User: The target is a putative flagellar protein from Treponema pallidum.

Target sequence: MRTHSAPRETQTRRTTRGIAQRESAHAVYAELGRLRALSADKQPVSVIITPLLQYPAADHALYEELVQKKEQLRRASLAWCAQHTAQELHMLGPEQLKIALRDALNTQLSLGRVTHVFLEEFIILF

Starting binder: MSIKEIIFNLIEIYSEVGDEDSVKALKKFVKEMAESTKDEKLKKALYQLLDYFDNGPYVAIPVNN

Backbone model:
């Protein structure tokens, strides 16, 4: 069962996978699911994105906030994509895109911070 | 059905299959479709989709022209 070739990001509807599950300092919130975003282009470009949110495993308050704000976080992800043209998203490259999305999502949180975003999917349909 | 709709549907099927044999069958089906179609835009999109299946998670697929 191979994930996508990206390191330990998962494409399946499973809980956290591709990341070693022995006692870990971090956990992954994977319930945002697949998002069908539109770019900022004059003729909007479809973007399929599935973000996975890594957070400190011991931060139970943050976990509850992530659960409570699931739809808010989905909307913020869509809004973030809509602030960029397809060319801008492409030119960021995978690492900067993940950092920028993490920072945008962290503006929505009060009880803690997501430490990393992984992408199970990032597909531009241009 | 547009190329975009075809690609969306195949991505959704890919996400829904849970076992290795079904994924392999889907990849074979997509490859055969890419090889047989006379629509060069669809052919290119299907090959990019196969690359995503093998090497994702990042891909850009031309679906509009």
């Amino acid at each position: 069962m191979r994930t996508h070739s990206a390191p330990r990001e998962t494409q399946t509807r499973r809980t956290t996978r591709g990341i070693a599950q022995r006692e870990s300092a971090h956990a992954v919130y994977a319930e945002l699911g697949r998002l069908r975003a539109l770019s900022a282009d004059k003729q909007p470009v479809s973007v399929i994105i599935t973000p996975l949110l890594q957070y400190p495993a011991a931060d139970h308050a943050l976990y509850e906030e992530l659960v409570q704000k699931k739809e808010q976080l989905r909307r913020a992800s869509l809004a973030w994509c809509a602030q960029h043209t397809a060319q801008e998203l492409h030119m960021l490259g995978p690492e900067q895109l993940k950092i920028a999305l993490r920072d945008a999502l962290n503006t929505q949180l009060s009880l803690g911070r997501v430490t990393h975003v992984f992408l199970e999917e990032f597909i531009i349909l241009f | 059905m547009s190329i975009k709709e075809i690609i969306f549907n195949l991505i959704e099927i890919y996400s829904e299959v849970g076992d290795e044999d079904s994924v392999k069958a889907l990849k074979k089906f997509v490859k055969e479709m890419a090889e047989s179609t006379k629509d060069e835009k669809l052919k290119k999109a299907l090959y990019q989709l196969l690359d995503y299946f093998d090497n994702g998670p990042y891909v850009a697929i031309p679906v509009n022209n």

Reply: All structures and binding effects discussed here are computed predictions rather than laboratory measurements.

User: Could Lys4→Arg + Tyr52→Leu in the binder boost its affinity?

Reply: No, it is predicted to reduce binding sharply. In the binder's first helix, Lys4 hydrogen-bonds to target Ser46, and in its third, Tyr52 packs against target Ile123. The variant has no reliable pose, and either edit could be responsible. The starting binder remains the template.

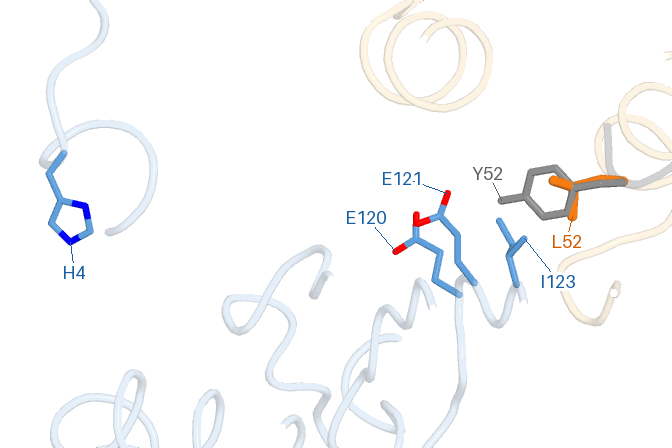
Tyr52→Leu near target Glu120, Glu121 and Ile123, with the old side chain gray, the new one orange and target residues blue. Only one of the repeated predictions is pictured each time, with dashes for its possible hydrogen bonds; the description keeps to bonds found in a majority of the models.

User: What does Ala60→Val + Pro62→Asn do to the strength of the complex?

Reply: Nothing notable, in the prediction. Both positions lie in the binder's strand, against target Phe126. Val60 also reaches target His90 and Ile124, while Asn62 only grazes Phe126. A gain and a loss may cancel. The template stays.

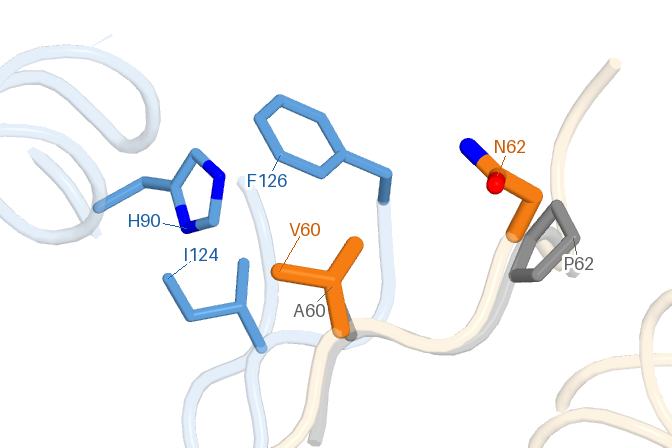
Ala60→Val + Pro62→Asn beside target His90, Ile124 and Phe126.

User: Will the target be bound less tightly after Lys4→Arg + Ala60→Gly?

Reply: Yes, far less tightly, as modelled, and no dependable pose emerges. Glycine removes the methyl group that meets target Phe126 and may loosen the strand. Arg4, replacing the partner of target Ser46, appears in both heavy losses so far, but neither isolates it.

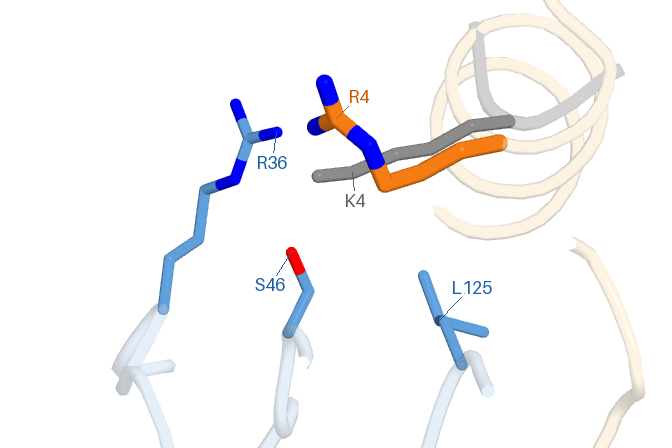
Lys4→Arg near target Arg36, Ser46 and Leu125.

User: Could Phe8→Glu improve binding?

Reply: Yes, a large boost is predicted. Phe8, in the binder's first helix, lies against target Arg36 and Ile48, whereas Glu8 rests on target Leu125. Binder Glu12 gains a salt bridge to target Arg34, and binder Ile61 loses contact with target Ile123. Negative charge plausibly suits this arginine-bearing surface, though Glu8 shows no salt bridge itself. This variant becomes the template.

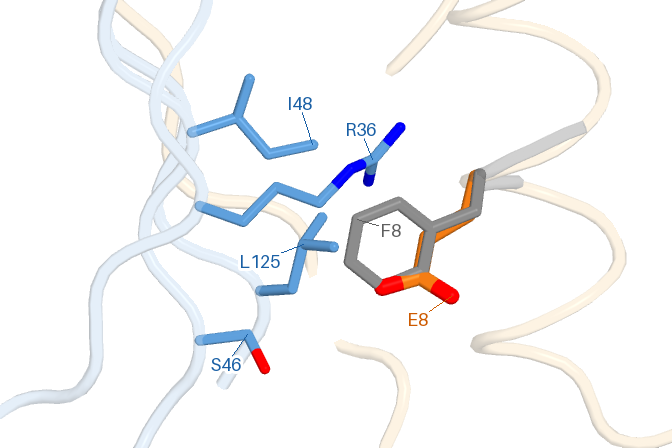
Phe8→Glu among target Arg36, Ser46, Ile48 and Leu125.

User: How does Tyr58→Met + Val59→Lys affect the complex?

Reply: Its computed strength hardly changes, so the template stays. Like the tyrosine, Met58 covers target Pro94, Leu119 and Phe122, suggesting that a flexible hydrophobic chain can serve here. Lys59 keeps the strand's backbone hydrogen bonds to target Phe122 and Ile124 but gives up packing on target Ile123, which binder Ile61 now touches again.

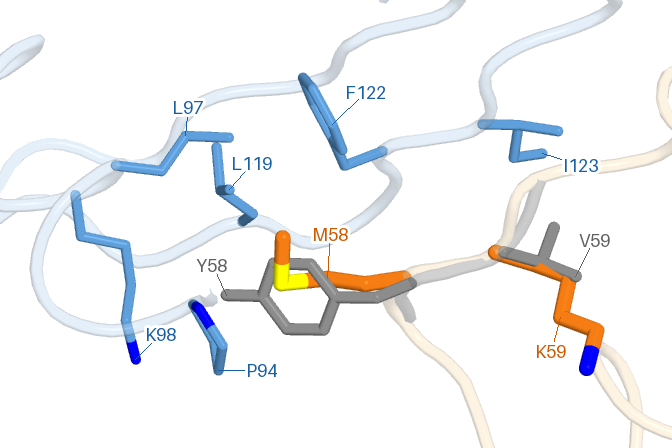
Tyr58→Met + Val59→Lys near target Pro94, Leu119, Phe122 and Ile123.

User: Will the grip loosen after Ile61→Val?

Reply: Yes, it is expected to loosen greatly. Yet Val61 retains the backbone hydrogen bonds to target Ile124 and Phe126 and the packing on target Leu125, so the contacts don't explain the drop. The shorter side chain may simply fill the space less well.

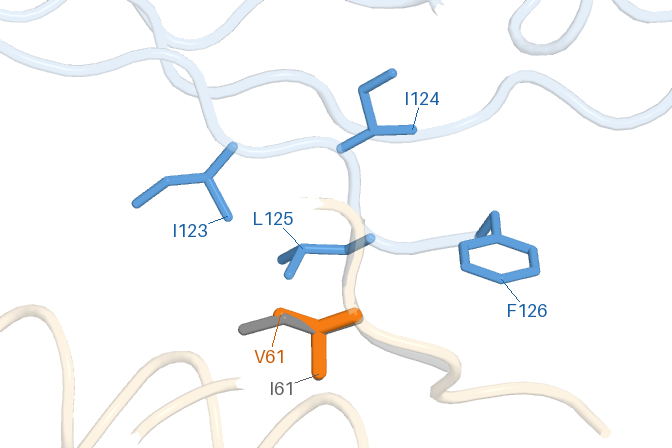
Ile61→Val opposite target Ile123, Ile124, Leu125 and Phe126.

User: Could Tyr52→Asn raise affinity?

Reply: No, predicted binding falls steeply, and the binder cannot be placed with confidence. A small polar amide probably cannot replace the broad ring against target Ile123. The earlier loss with Leu52 fits a need for that ring, although a second edit clouds that case.

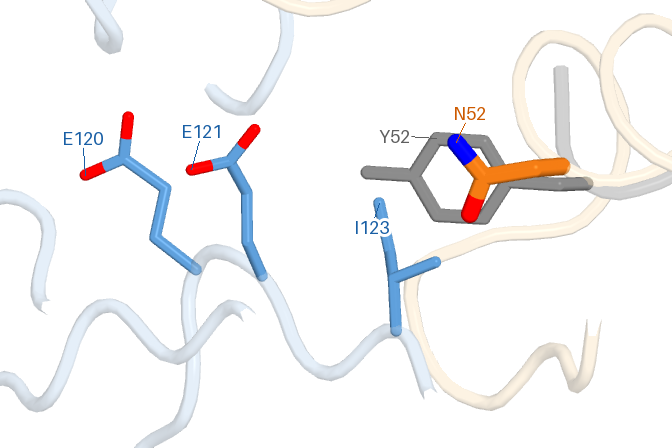
Tyr52→Asn near target Glu120, Glu121 and Ile123.

User: What does Tyr58→His + Ala60→Gln do to the complex?

Reply: It weakens it greatly in the model, despite added contacts. His58 keeps the tyrosine's partners. Gln60 hydrogen-bonds to target His90 and packs against it, Ile124 and Phe126, while binder Tyr52 gains a hydrogen bond to target Glu121. Burying polar groups on a largely hydrophobic surface may cost more than these bonds return, but neither edit can be singled out.

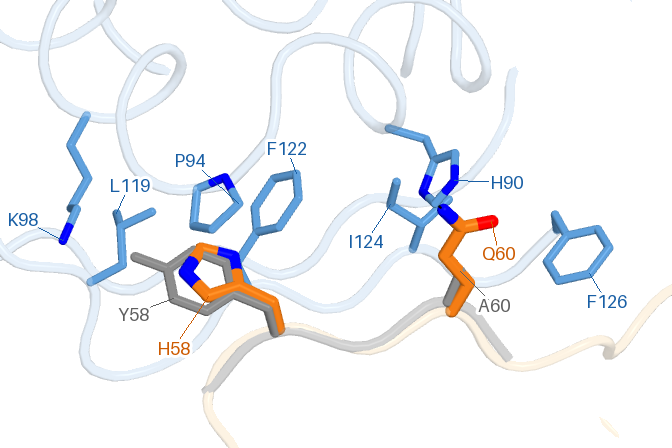
Tyr58→His + Ala60→Gln near target His90, Pro94, Leu119, Phe122, Ile124 and Phe126.

User: Will the target be held less tightly after Ile11→Tyr?

Reply: Yes, much less tightly, by prediction. Ile11 packs from the binder's first helix onto target Ile123, and with tyrosine no credible pose is found. The larger ring probably crowds a space suited to a compact aliphatic side chain.

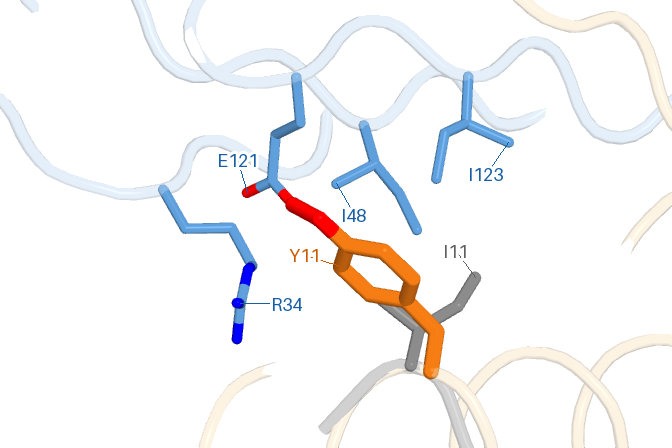
Ile11→Tyr near target Arg34, Ile48, Glu121 and Ile123.

User: Could Val23→Thr + Val59→Ala boost binding?

Reply: Yes, it likely does, and this variant becomes the template. Position 23, in the binder's second helix, makes no lasting target contact before or after. Ala59 preserves valine's backbone bonds and its packing on target Ile123. Binder Ile61 shifts from target Leu125 to Ile123, and binder Pro57 leaves target Glu121. The smaller residue may let the strand settle differently, but Thr23 could contribute through the fold.

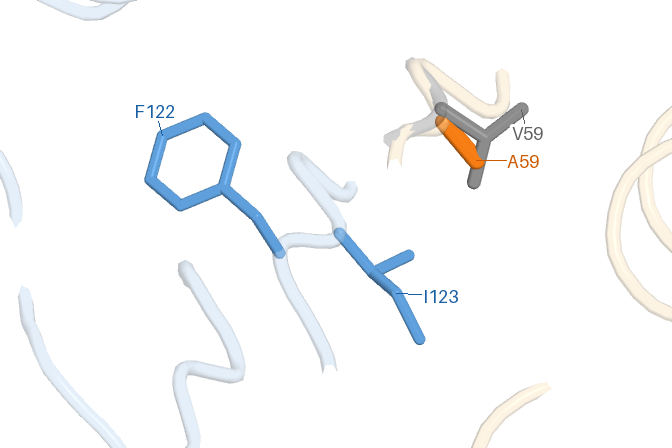
Val59→Ala beside target Phe122 and Ile123.

User: What happens to the strength of the complex with Pro57→Val + Ala60→Ser?

Reply: It is predicted to drop substantially. In the loop before the binder's strand, Val57 keeps proline's contacts with target Leu119, Glu120 and Phe122 and adds Glu121. Ser60 still meets target Phe126. Lost contacts therefore offer no explanation, though losing proline's rigidity or placing a hydroxyl against the ring might.

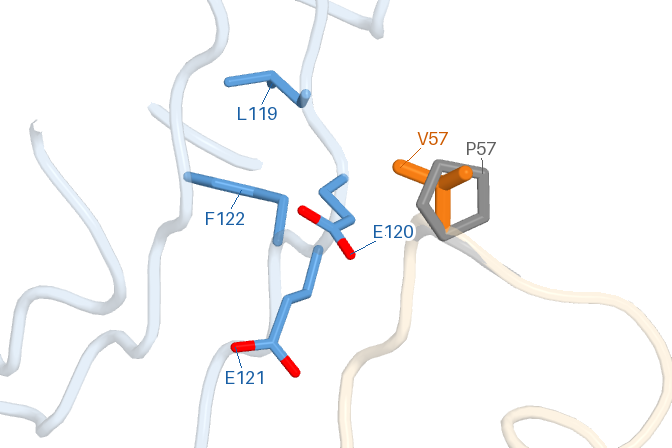
Pro57→Val near target Leu119, Glu120, Glu121 and Phe122.

User: Will binding be looser after Ser15→Ala + Lys41→Ile?

Reply: No, it is modelled as about equally tight, and the template stays. Ala15, in the first helix, loses serine's hydrogen bond to target Arg34 and only brushes Arg34 and Glu121. Binder position 41, in the third helix, has no steady target contact with either residue. That hydrogen bond appears dispensable.

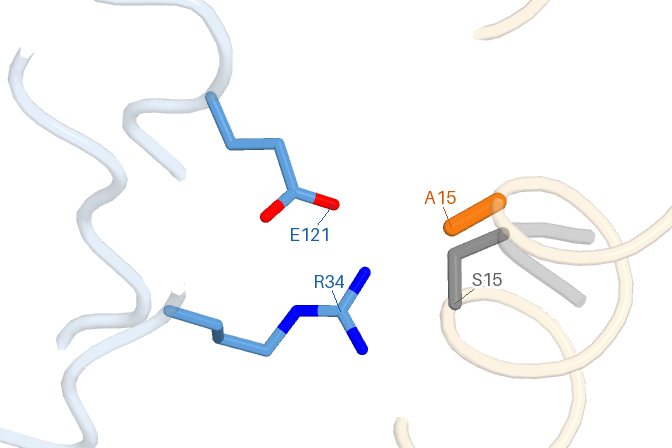
Ser15→Ala near target Arg34 and Glu121.

User: Could Asn64→Ser strengthen binding?

Reply: No, binding likely stays level, although the pose shifts. Both residues hydrogen-bond from the binder's tail to target Phe126 through the backbone, which may be why the side chain matters little. The template is unchanged.

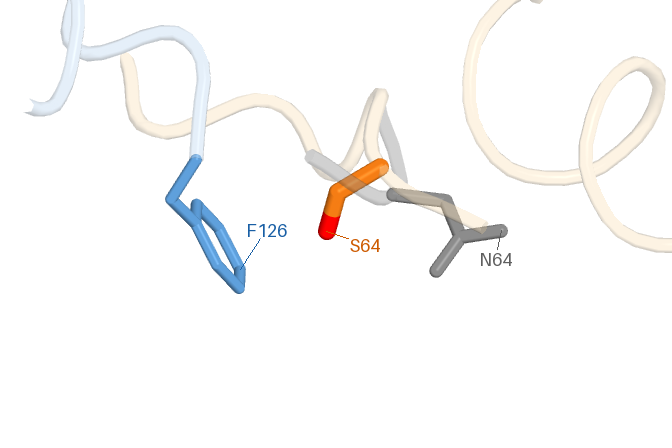
Asn64→Ser beside target Phe126.

User: What does Tyr52→Glu + Ile61→Met do to the complex?

Reply: It weakens it severely in the prediction, leaving no trustworthy pose. Both original side chains pack on target Ile123. Glutamate puts charge by that hydrophobic residue, and methionine lacks isoleucine's strand-favoring branch. Both positions are already known to be sensitive, so either could be the cause.

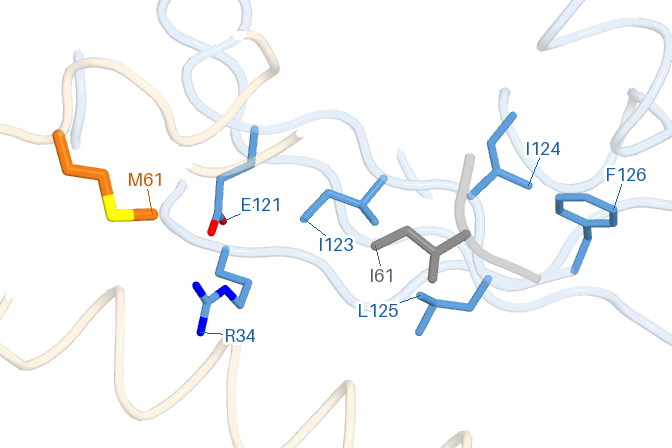
Ile61→Met, overlaid on the template's pose, near target Ile123, Ile124, Leu125 and Phe126.

User: Will the target be bound less tightly after Pro57→Ser + Ala60→Val?

Reply: Yes, far less tightly, according to the model. Ser57 keeps the backbone bond to target Phe122 but loses packing on target Leu119 and Glu120. Val60 again reaches target His90 and Ile124. Binder Tyr58 trades target Leu119 for hydrogen bonds to His90, and binder Pro62 leaves target Phe126. Since Val60 appears in an earlier neutral variant, losing proline is the likelier cause, though this is unproven.

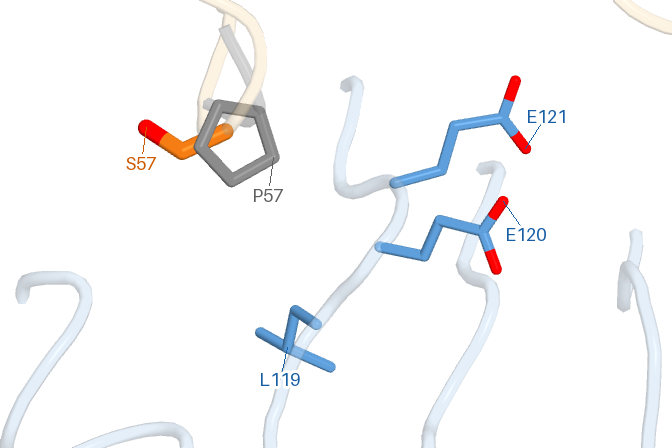
Pro57→Ser near target Leu119, Glu120 and Glu121.

User: Could Tyr52→Thr + Ala59→Leu boost affinity?

Reply: No, a large loss is predicted, with no convincing pose. Both template residues touch target Ile123. Leucine might crowd it, but the long Lys59 is tolerated in an earlier variant, whereas every replacement of Tyr52 accompanies a heavy loss. That makes Thr52 the stronger suspect.

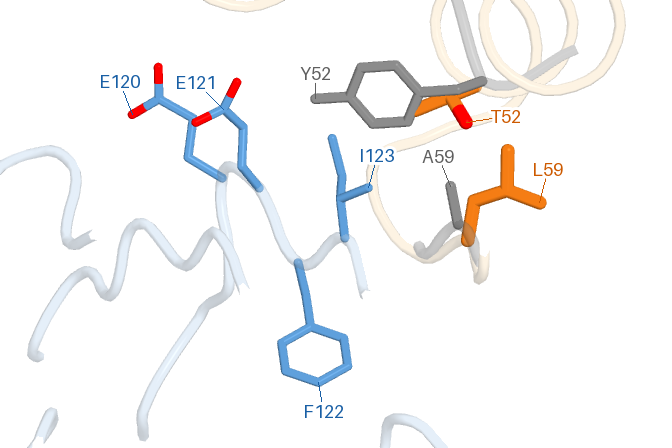
Tyr52→Thr + Ala59→Leu near target Glu120, Glu121, Phe122 and Ile123.

User: Which design is best overall?

Reply: The template carrying Phe8→Glu + Val23→Thr + Val59→Ala. It is predicted to bind far better than the starting binder, with a confidently modelled interface.

Final binder: MSIKEIIENLIEIYSEVGDEDSTKALKKFVKEMAESTKDEKLKKALYQLLDYFDNGPYAAIPVNN

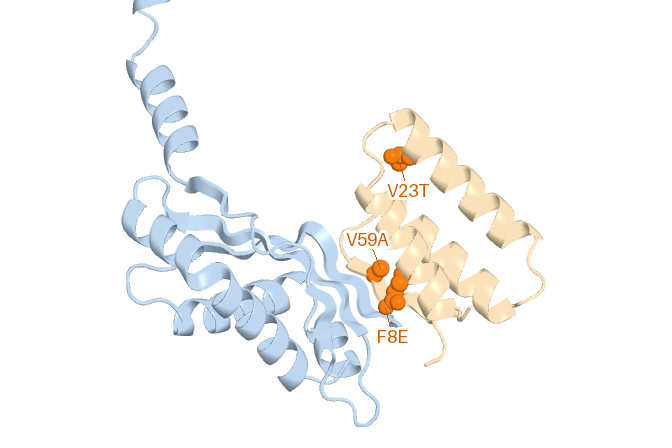
The final complex, with the target pale blue, the binder pale orange and side chains that differ from the start as orange spheres.

User: What does this target want from a binder?

Reply: The predictions favor a strand and tail, binder positions 57 to 64, that pair through the backbone with target Phe122, Ile124 and Phe126. Around target Ile123 they favor hydrophobic packing from Ile11, Tyr52 and Ile61, with a small Ala59 alongside. Pro57 seems worth keeping at the strand's entrance, as does tyrosine or methionine at 58 over target Pro94, Leu119 and Phe122, and a small nonpolar residue at 60 against target Phe126.

On the first helix they favor glutamate at 8, with Glu12 forming salt bridges to target Arg34 and Arg36, and Lys4 left in place by target Ser46. Binder positions 15 and 64 appear more forgiving.

They argue against enlarging Ile11 to tyrosine, shortening Ile61 or replacing Tyr52, and more tentatively against Arg4, losing Pro57, or adding polar groups at 58 and 60. Extra contacts alone do not ensure tighter predicted binding.